# Side-chain swaps in a minibinder against polynucleotide kinase/phosphatase

The target was polynucleotide kinase/phosphatase from Straboviridae, possibly a single domain of it.

Target sequence: MNLKQPSNKLRMITHMHSSNDQALSKSKVIFLDIDGVLNSQRSCFNDDLSTYCRFGYIGTNELARFHKLLEDTNAKVVLISSWANPRDKNRESEIAEVLNIEVYDTIASTGGGRQRGYHVMDYVNEHNLEHWVVIEDSIQHYVYEMDYHFVNVNGLIGLTHYDCELAKNILE

Starting binder sequence: SVREELRKMLLKFLDDLEERYNKGEHNDPEGEKRTQELVKTLIYLLRNGIGDDDELIDIMSRILASR

Predicted structure:
């Protein structure tokens, strides 16, 4: 059997394997909101606790906790923040730079209430994600399909050590 | 001034809230919602220089009572 092109089995495997889909489904994924998570009422109210960039405030302590969370988990970050736009990859790169993180992808954060949650669930189902968590300060974005995959940050104080421990447990 | 003291009290309240949160000591969701609304209101009034001192003190007292 001397085929000049990949066999039908190999071509089917290649067709069924999107390297993104296969790699991502086994990765730990954090769906990240920024306002109320990587900043807070406290850090925005006290100039000693934050810096400003063109997208908004960055809470110094909140960001440091998030960096530690990424270091501990090696999770990939998918933005669900109004700072971002899924059709603007330059903006995604600027956000990654100002936060000093890698951003794997951005999904739509538009729509009020549960629409944000359904955007997350569409992404989860599309990529067959097994290890994922949403980190968000607004419970109104929760949808029951998320089950326990939601860390509800208190937007008064932002991302805490306790929130990071919950996220690590969910990502296991 | 009263406003400077209220600012310091609010920031201390928020630091204390984080310490309790890190120990797993959380208010129920309804209590957290009420506290968030009071804190956002006080911050708005302090930042914009509006409201009288009695109003601000009353709001801060309600925040402290939520502990």
């Amino acid at each position: 059997m001397n085929l000049k092109q990949p066999s039908n089995k190999l071509r089917m495997i290649t067709h069924m394997h999107s390297s993104n889909d296969q790699a991502l489904s086994k990765s730990k994924v954090i769906f990240l909101d920024i306002d109320g998570v990587l900043n807070s009422q406290r850090s925005c109210f006290n100039d000693d606790l934050s810096t400003y960039c063109r997208f908004g405030y960055i809470g110094t302590n909140e960001l440091a906790r998030f960096h530690k969370l990424l270091e501990d988990t090696n999770a990939k970050v998918v933005l669900i923040s109004s700072w971002a736009n899924p059709r603007d990859k330059n903006r995604e790169s600027e956000i990654a730079e100002v936060l000093n993180i890698e951003v794997y992808d951005t999904i739509a954060s538009t729509g009020g209430g549960r629409q944000r949650g359904y955007h997350v669930m569409d992404y989860v189902n599309e990529h067959n994600l097994e290890h994922w968590v949403v980190i968000e300060d607004s419970i109104q974005h929760y949808v029951y399909e998320m089950d326990y995959h939601f860390v509800n940050v208190n937007g008064l104080i932002g991302l805490t050590h306790y929130d990071c421990e919950l996220a690590k447990n969910i990502l296991e | 001034s009263v406003r400077e003291e209220l600012r310091k009290m609010l920031l201390k309240f928020l630091d204390d809230l984080e310490e309790r949160y890190n120990k797993g000591e959380h208010n129920d969701p309804e209590g957290e919602k009420r506290t968030q609304e009071l804190v956002k209101t006080l911050i708005y009034l302090l930042r914009n220089g509006i409201g009288d001192d009695d109003e601000l003190i009353d709001i801060m007292s309600r925040i402290l009572a939520s502990r």

All structures and binding effects described here were model predictions, and experiments might show otherwise.

## 1. Gln36→Met

For binding to the target, Gln36→Met was predicted to be strongly detrimental. In the starting design, Gln36 on the binder's second helix hydrogen-bonded to target Asn154 and lay against target Leu156. The variant could not be placed on the target with confidence. A methionine side chain cannot replace the amide's hydrogen bond, which may have mattered in this background. The starting design remained the incumbent.

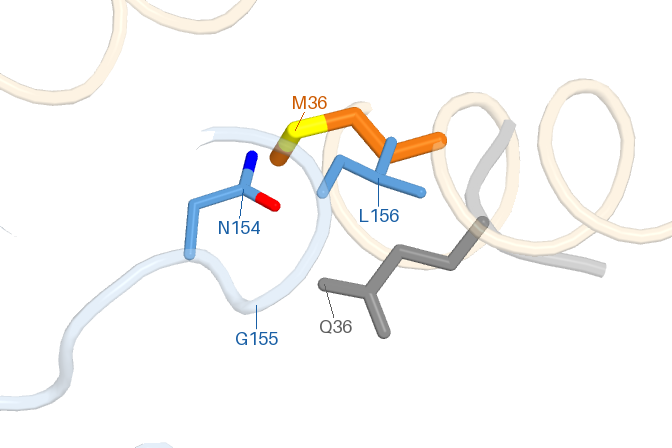
Gln36→Met overlaid on the earlier design's pose, with the old side chain in gray, the new one in orange, and target Asn154, Gly155 and Leu156 in blue. In every panel, a dashed line is a polar contact in that particular model; some don't hold up in repeat predictions, and the text doesn't count them.

## 2. Ile43→Asp

When introduced into this binder, Ile43→Asp impaired predicted binding. Ile43, on the second helix, had rested against target Gln41 and Phe45. Aspartate kept only the Phe45 contact, and binder Leu14 also lost touch with target Ile157. A carboxylate is costly to strip of water and probably made a poor neighbour for the aromatic ring. The swap was discarded.

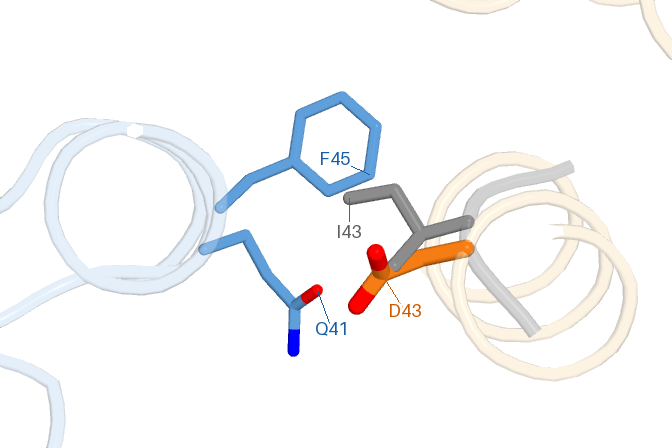
Binder swap Ile43→Asp beside target Gln41 and Phe45.

## 3. Leu17→Val/Glu32→Arg

The double swap Leu17→Val/Glu32→Arg weakened modelled binding. Leu17, on the first helix, had spanned target Leu156 and Ile157, whereas the shorter valine reached only Ile157. On the second helix, Glu32 had merely grazed target Asn154; arginine settled against it and hydrogen-bonded to target Asn152.

Elsewhere, binder Leu14 lost its contact with target Ile157, and binder Gln36 its hydrogen bond to target Asn154. The losses apparently outweighed the gains, although neither swap could be blamed individually. The incumbent was unchanged.

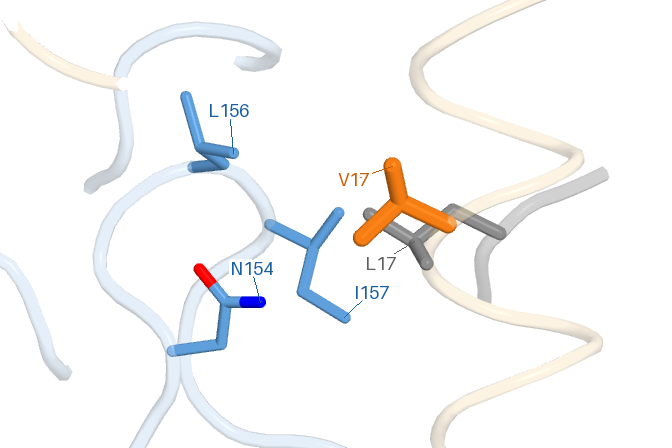
Binder swap Leu17→Val with target Asn154, Leu156 and Ile157.

## 4. Leu17→Val/Tyr21→Gln

When Leu17→Val/Tyr21→Gln was introduced, the complex was predicted to be about as tight as before. Valine again gave up target Leu156. Tyr21, on the first helix, had hydrogen-bonded to the backbone of target Asn152 and touched target Asn154, Ile157 and Thr160. Glutamine instead hydrogen-bonded to Thr160 and lay against both it and target Tyr162.

Binder Glu18 gained contact with target Thr160 but lost its packing against target Arg42 and its salt bridge to target Arg65. Binder Glu32 gained a hydrogen bond to target Asn154, while binder His26 parted from target Tyr162. These exchanges seemed to balance, and the pair was not kept.

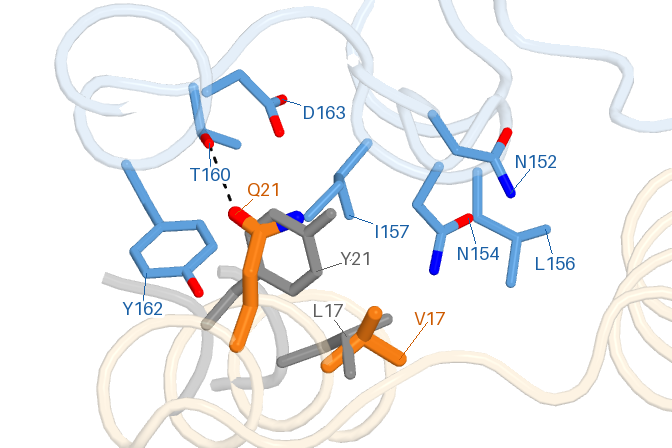
Leu17→Val/Tyr21→Gln among target Asn152, Asn154, Leu156, Ile157, Thr160 and Tyr162.

## 5. Leu14→His/Arg47→His

For computed binding, Leu14→His/Arg47→His was highly detrimental. Leu14, on the first helix, had nestled among target Arg42, Leu156 and Ile157. Arg47, on the second, had hydrogen-bonded to the backbone of target Cys44 and leaned on target Phe45. No reliable arrangement emerged for the variant. Histidine is more polar than leucine and shorter than arginine, so either swap could have been responsible, and both were dropped.

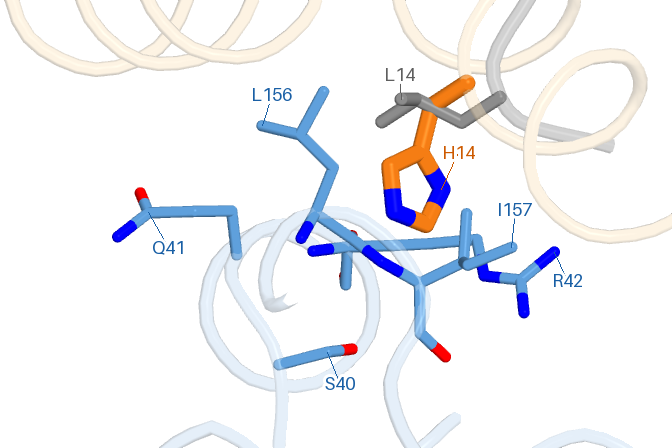
Leu14→His overlaid on the earlier design's pose, near target Gln41, Arg42, Leu156 and Ile157.

## 6. Leu10→Val/Leu17→Val

Introduced together, Leu10→Val/Leu17→Val impaired binding in the model. On the first helix, Val10 preserved leucine's contact with target Phe45, but Val17 again fell short of target Leu156. Binder Glu18 also ceased to pack against target Arg42. Valine is smaller than leucine and less favorable in a helix, so looser packing or a less stable helix may have contributed. The starting design stayed the incumbent.

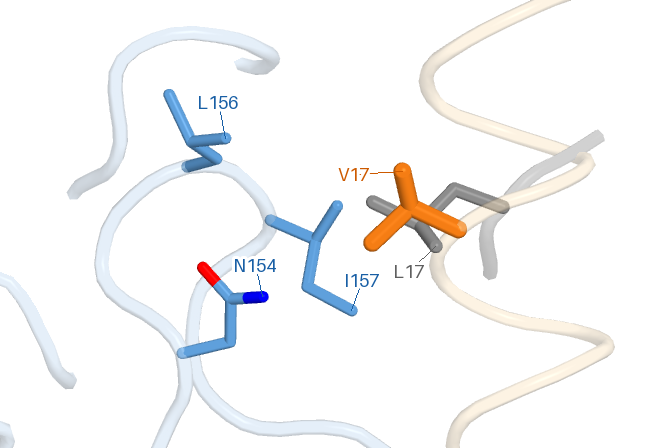
Leu17→Val in the binder, next to target Asn154, Leu156 and Ile157.

## 7. Tyr21→His/Glu32→Tyr

The pair Tyr21→His/Glu32→Tyr greatly weakened predicted binding. Binder Tyr21 had reached the backbone of target Asn152 while covering target Asn154, Ile157 and Thr160, and binder Glu32 had only brushed Asn154. The variant's placement was too uncertain to assign new contacts. Histidine may have lacked the necessary reach, or the new tyrosine may have crowded the target loop. Neither swap was retained.

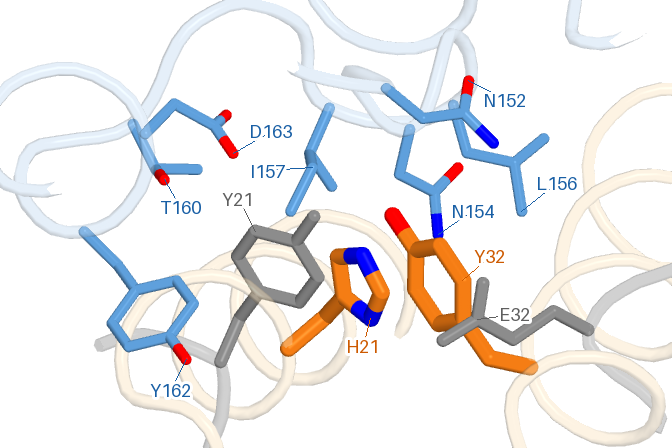
Tyr21→His/Glu32→Tyr superimposed on the earlier design's pose, with target Asn152, Asn154, Ile157 and Thr160.

## 8. Gln36→Lys/Arg47→Ile

With Gln36→Lys/Arg47→Ile, the modelled complex was far weaker. Both original binder residues had supplied hydrogen bonds from the second helix, Gln36 to target Asn154 and Arg47 to the backbone of target Cys44. Isoleucine has no side-chain donor, and lysine would have brought a charge close to nonpolar target Leu156. Without a dependable structure these explanations remained conjecture, and the incumbent stood.

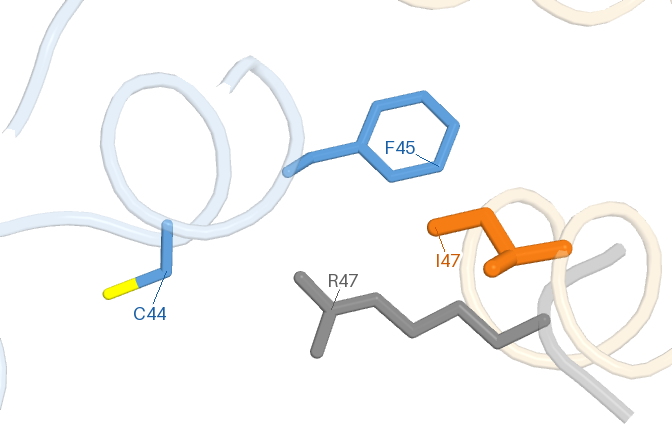
Arg47→Ile overlaid on the earlier design's pose, beside target Cys44 and Phe45.

## 9. Leu17→Lys/Glu18→Gln

For binding to the target, Leu17→Lys/Glu18→Gln was computed to be severely detrimental. On the first helix, Leu17 had covered target Leu156 and Ile157, and Glu18 had formed salt bridges with target Arg42 and Arg65. The model found no convincing fit for the variant. The swaps added a positive charge at a hydrophobic patch and removed a negative one facing two arginines, either of which was plausibly harmful. Both were set aside.

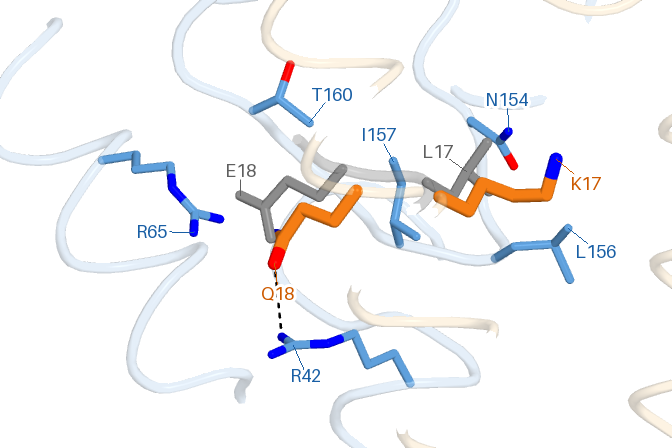
Leu17→Lys/Glu18→Gln with target Arg42, Arg65, Leu156 and Ile157.

## 10. Leu11→Tyr/Asp15→Phe

When placed in this binder, Leu11→Tyr/Asp15→Phe sharply impaired predicted binding. Along the first helix, Leu11 had touched target Phe45, and Asp15 had formed a salt bridge with target Arg42. Phenylalanine could not maintain that charge pair, and two added rings may have been too bulky, but no trustworthy pose was available to show this. The starting design remained the incumbent.

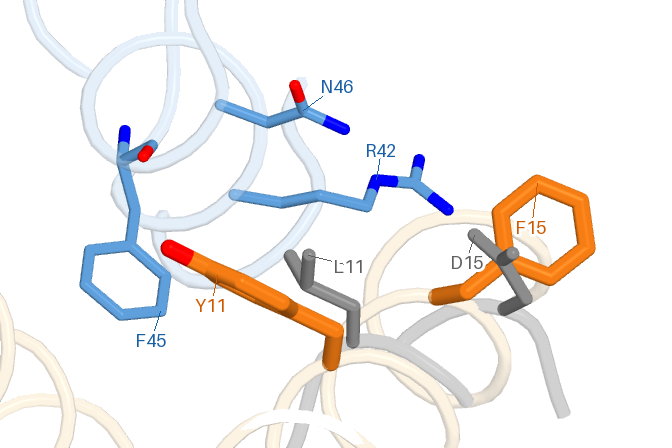
Leu11→Tyr/Asp15→Phe superimposed on the earlier design's pose, near target Arg42, Phe45 and Asn46.

## 11. Asn27→Met/Gln36→Met

The double swap Asn27→Met/Gln36→Met strengthened predicted binding. Binder Met36 gave up the hydrogen bond to target Asn154 but spread across target Gln41, Gly155 and Leu156. In the binder loop, Asn27 had made no consistent contact, and Met27 only skimmed Asn154. Binder Glu32 and Thr35 gained packing against target Asn154 and Leu156, respectively.

Because Gln36→Met alone had fared badly in step 1, Met27 evidently made the difference when Met36 was present. Its marginal contact did not explain why, although an effect on the loop's shape was possible. This variant became the incumbent.

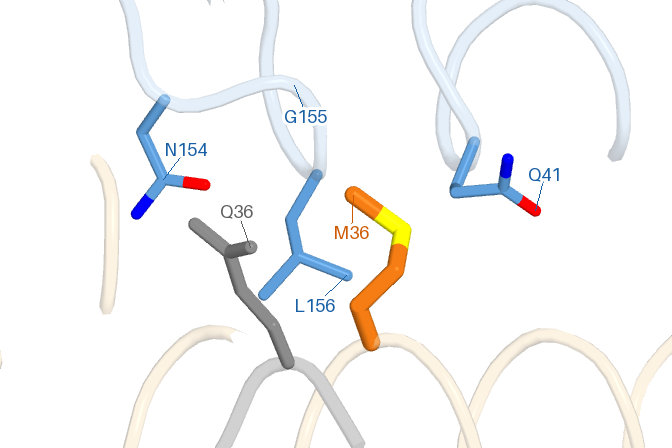
Binder swap Gln36→Met among target Gln41, Asn154, Gly155 and Leu156.

## 12. Asp15→Tyr/Arg47→Ile

When Asp15→Tyr/Arg47→Ile was introduced, the computed complex was much weaker than the new incumbent's. The swaps removed the groups that had formed a salt bridge with target Arg42 and a hydrogen bond to the backbone of target Cys44, and the binder's position became uncertain. This echoed steps 8 and 10 and suggested that these polar links mattered, though neither was tested alone. The pair was rejected.

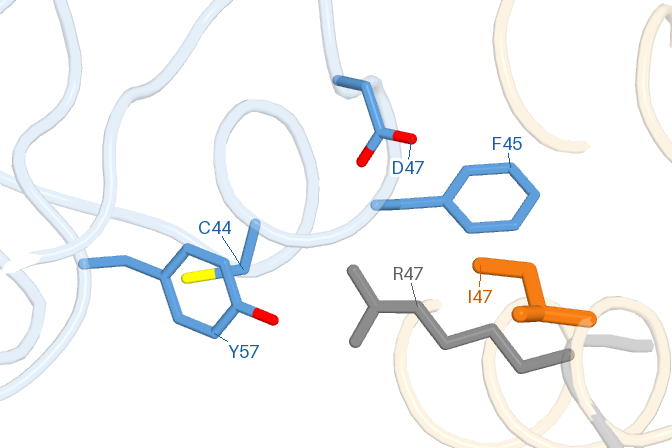
Arg47→Ile overlaid on the earlier design's pose, with target Cys44, Phe45, Asp47 and Tyr57.

## 13. Glu32→Arg/Thr41→Asp

For modelled binding, Glu32→Arg/Thr41→Asp was beneficial. Binder Glu32 had simply rested on target Asn154. Arginine kept that contact and added hydrogen bonds to the side chain of target Asn152 and the backbones of target Asn152 and Val153. Binder position 41, also on the second helix, made no lasting target contact before or after.

Arginine's length and multiple donors offered the likelier explanation, but the swaps were not separated, and Arg32 had appeared in a poorer variant in step 3, with a different partner and background. Both swaps were carried forward.

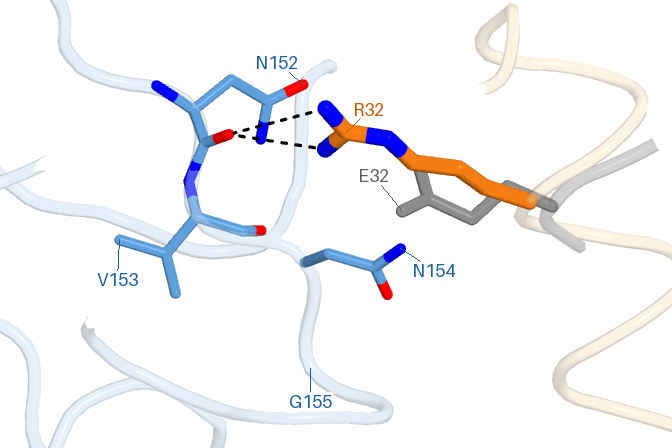
Binder swap Glu32→Arg alongside target Asn152, Val153, Asn154 and Gly155.

## 14. Arg7→Phe/Met27→Ala

When introduced into the incumbent, Arg7→Phe/Met27→Ala was predicted to impair binding severely. Arg7, on the first helix, had lain against target Phe45, while binder Met27 had made only glancing contact with target Asn154. The variant had no well-defined placement. Removing Met27 while keeping Met36 may have recreated the problem of step 1, although the new ring at binder position 7 could also have been responsible. Neither swap was kept.

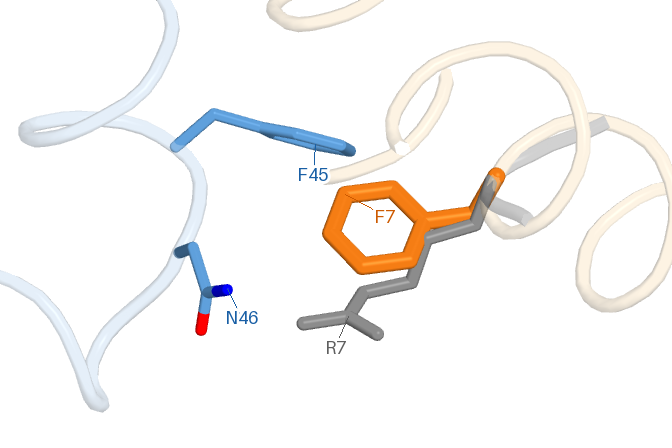
Arg7→Phe superimposed on the earlier design's pose, beside target Phe45 and Asn46.

## 15. Tyr21→Gln

The single swap Tyr21→Gln strengthened computed binding. In the incumbent, Tyr21 had touched target Asn154 and Ile157 but no longer hydrogen-bonded to target Asn152. Glutamine formed hydrogen bonds with target Thr160 and Asp163 and rested on target Tyr162, while binder Glu18 lost its packing against target Arg42.

The same swap had brought no net gain alongside Leu17→Val in step 4. Here binder Leu17 was intact and binder Arg32 engaged Asn152, which may have let the amide add polar contacts at little cost. The variant became the incumbent.

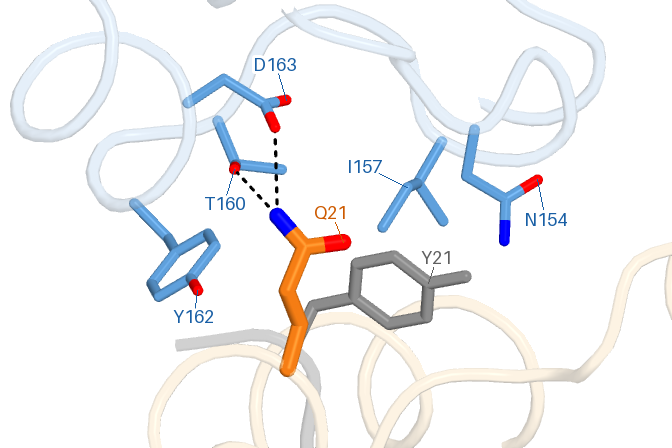
Binder swap Tyr21→Gln with target Asn154, Ile157, Thr160, Tyr162 and Asp163.

## 16. Leu17→Val/Met60→Leu

With Leu17→Val/Met60→Leu, the predicted strength of the complex was essentially no different. Valine once more kept target Ile157 and lost target Leu156. Position 60, on the binder's third helix, had no regular contact with the target as either residue. The lost contact was apparently tolerated or offset, and the incumbent was retained.

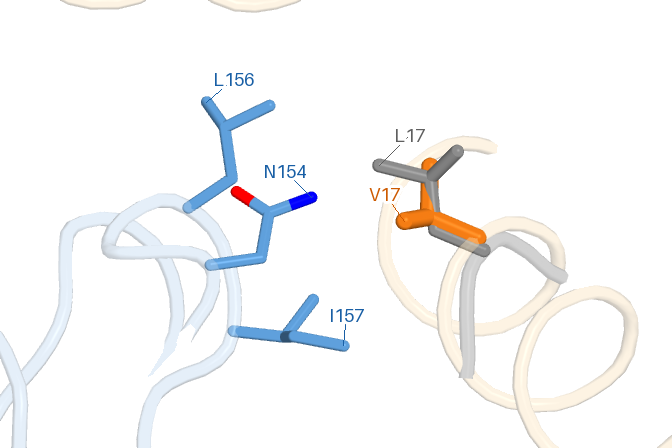
Binder swap Leu17→Val near target Asn154, Leu156 and Ile157.

## Final design and interface preferences

The best design came from step 15 and carried Tyr21→Gln/Asn27→Met/Glu32→Arg/Gln36→Met/Thr41→Asp. It was predicted to bind far better than the starting design, with a confidently modelled interface.

Final binder sequence: SVREELRKMLLKFLDDLEERQNKGEHMDPEGRKRTMELVKDLIYLLRNGIGDDDELIDIMSRILASR

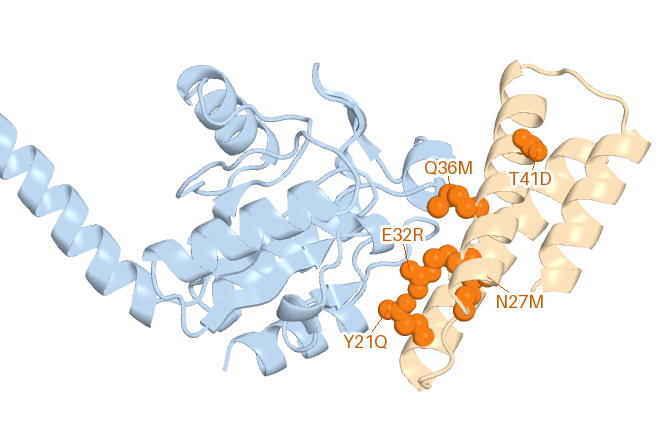
The whole final complex, with the target in pale blue, the binder in pale orange and the side chains that differ from the start as orange spheres.

The predictions favored nonpolar cover for two target patches. Target Phe45 was surrounded by binder Leu10, Leu11, Ile43 and Leu46, together with Arg7. Target Leu156 and Ile157 were met by binder Leu14 and Leu17, with binder Thr35, Met36 and Val39 also on Leu156. Met36 was favored only in the company of binder Met27.

Around these patches, the preferred designs had complementary charges and hydrogen-bonding groups. Acidic binder Asp15 and Glu18 paired with target Arg42, and Glu18 also with target Arg65. Long donors suited the target's loops: binder Arg32 reached target Asn152 and Val153, while binder Arg47 engaged the backbones of target Cys44 and Phe45 and formed a salt bridge with target Asp47. In the final background, an amide at binder position 21 suited target Thr160 and Asp163.

The predictions argued against aspartate at binder position 43, and valine at 17 never featured in an improvement. On the less direct evidence of paired swaps, they also disfavored polar or charged residues at binder positions 14 and 17, aromatic rings at 7, 11 and 15, and loss of the acids at 15 and 18 or the arginine at 47.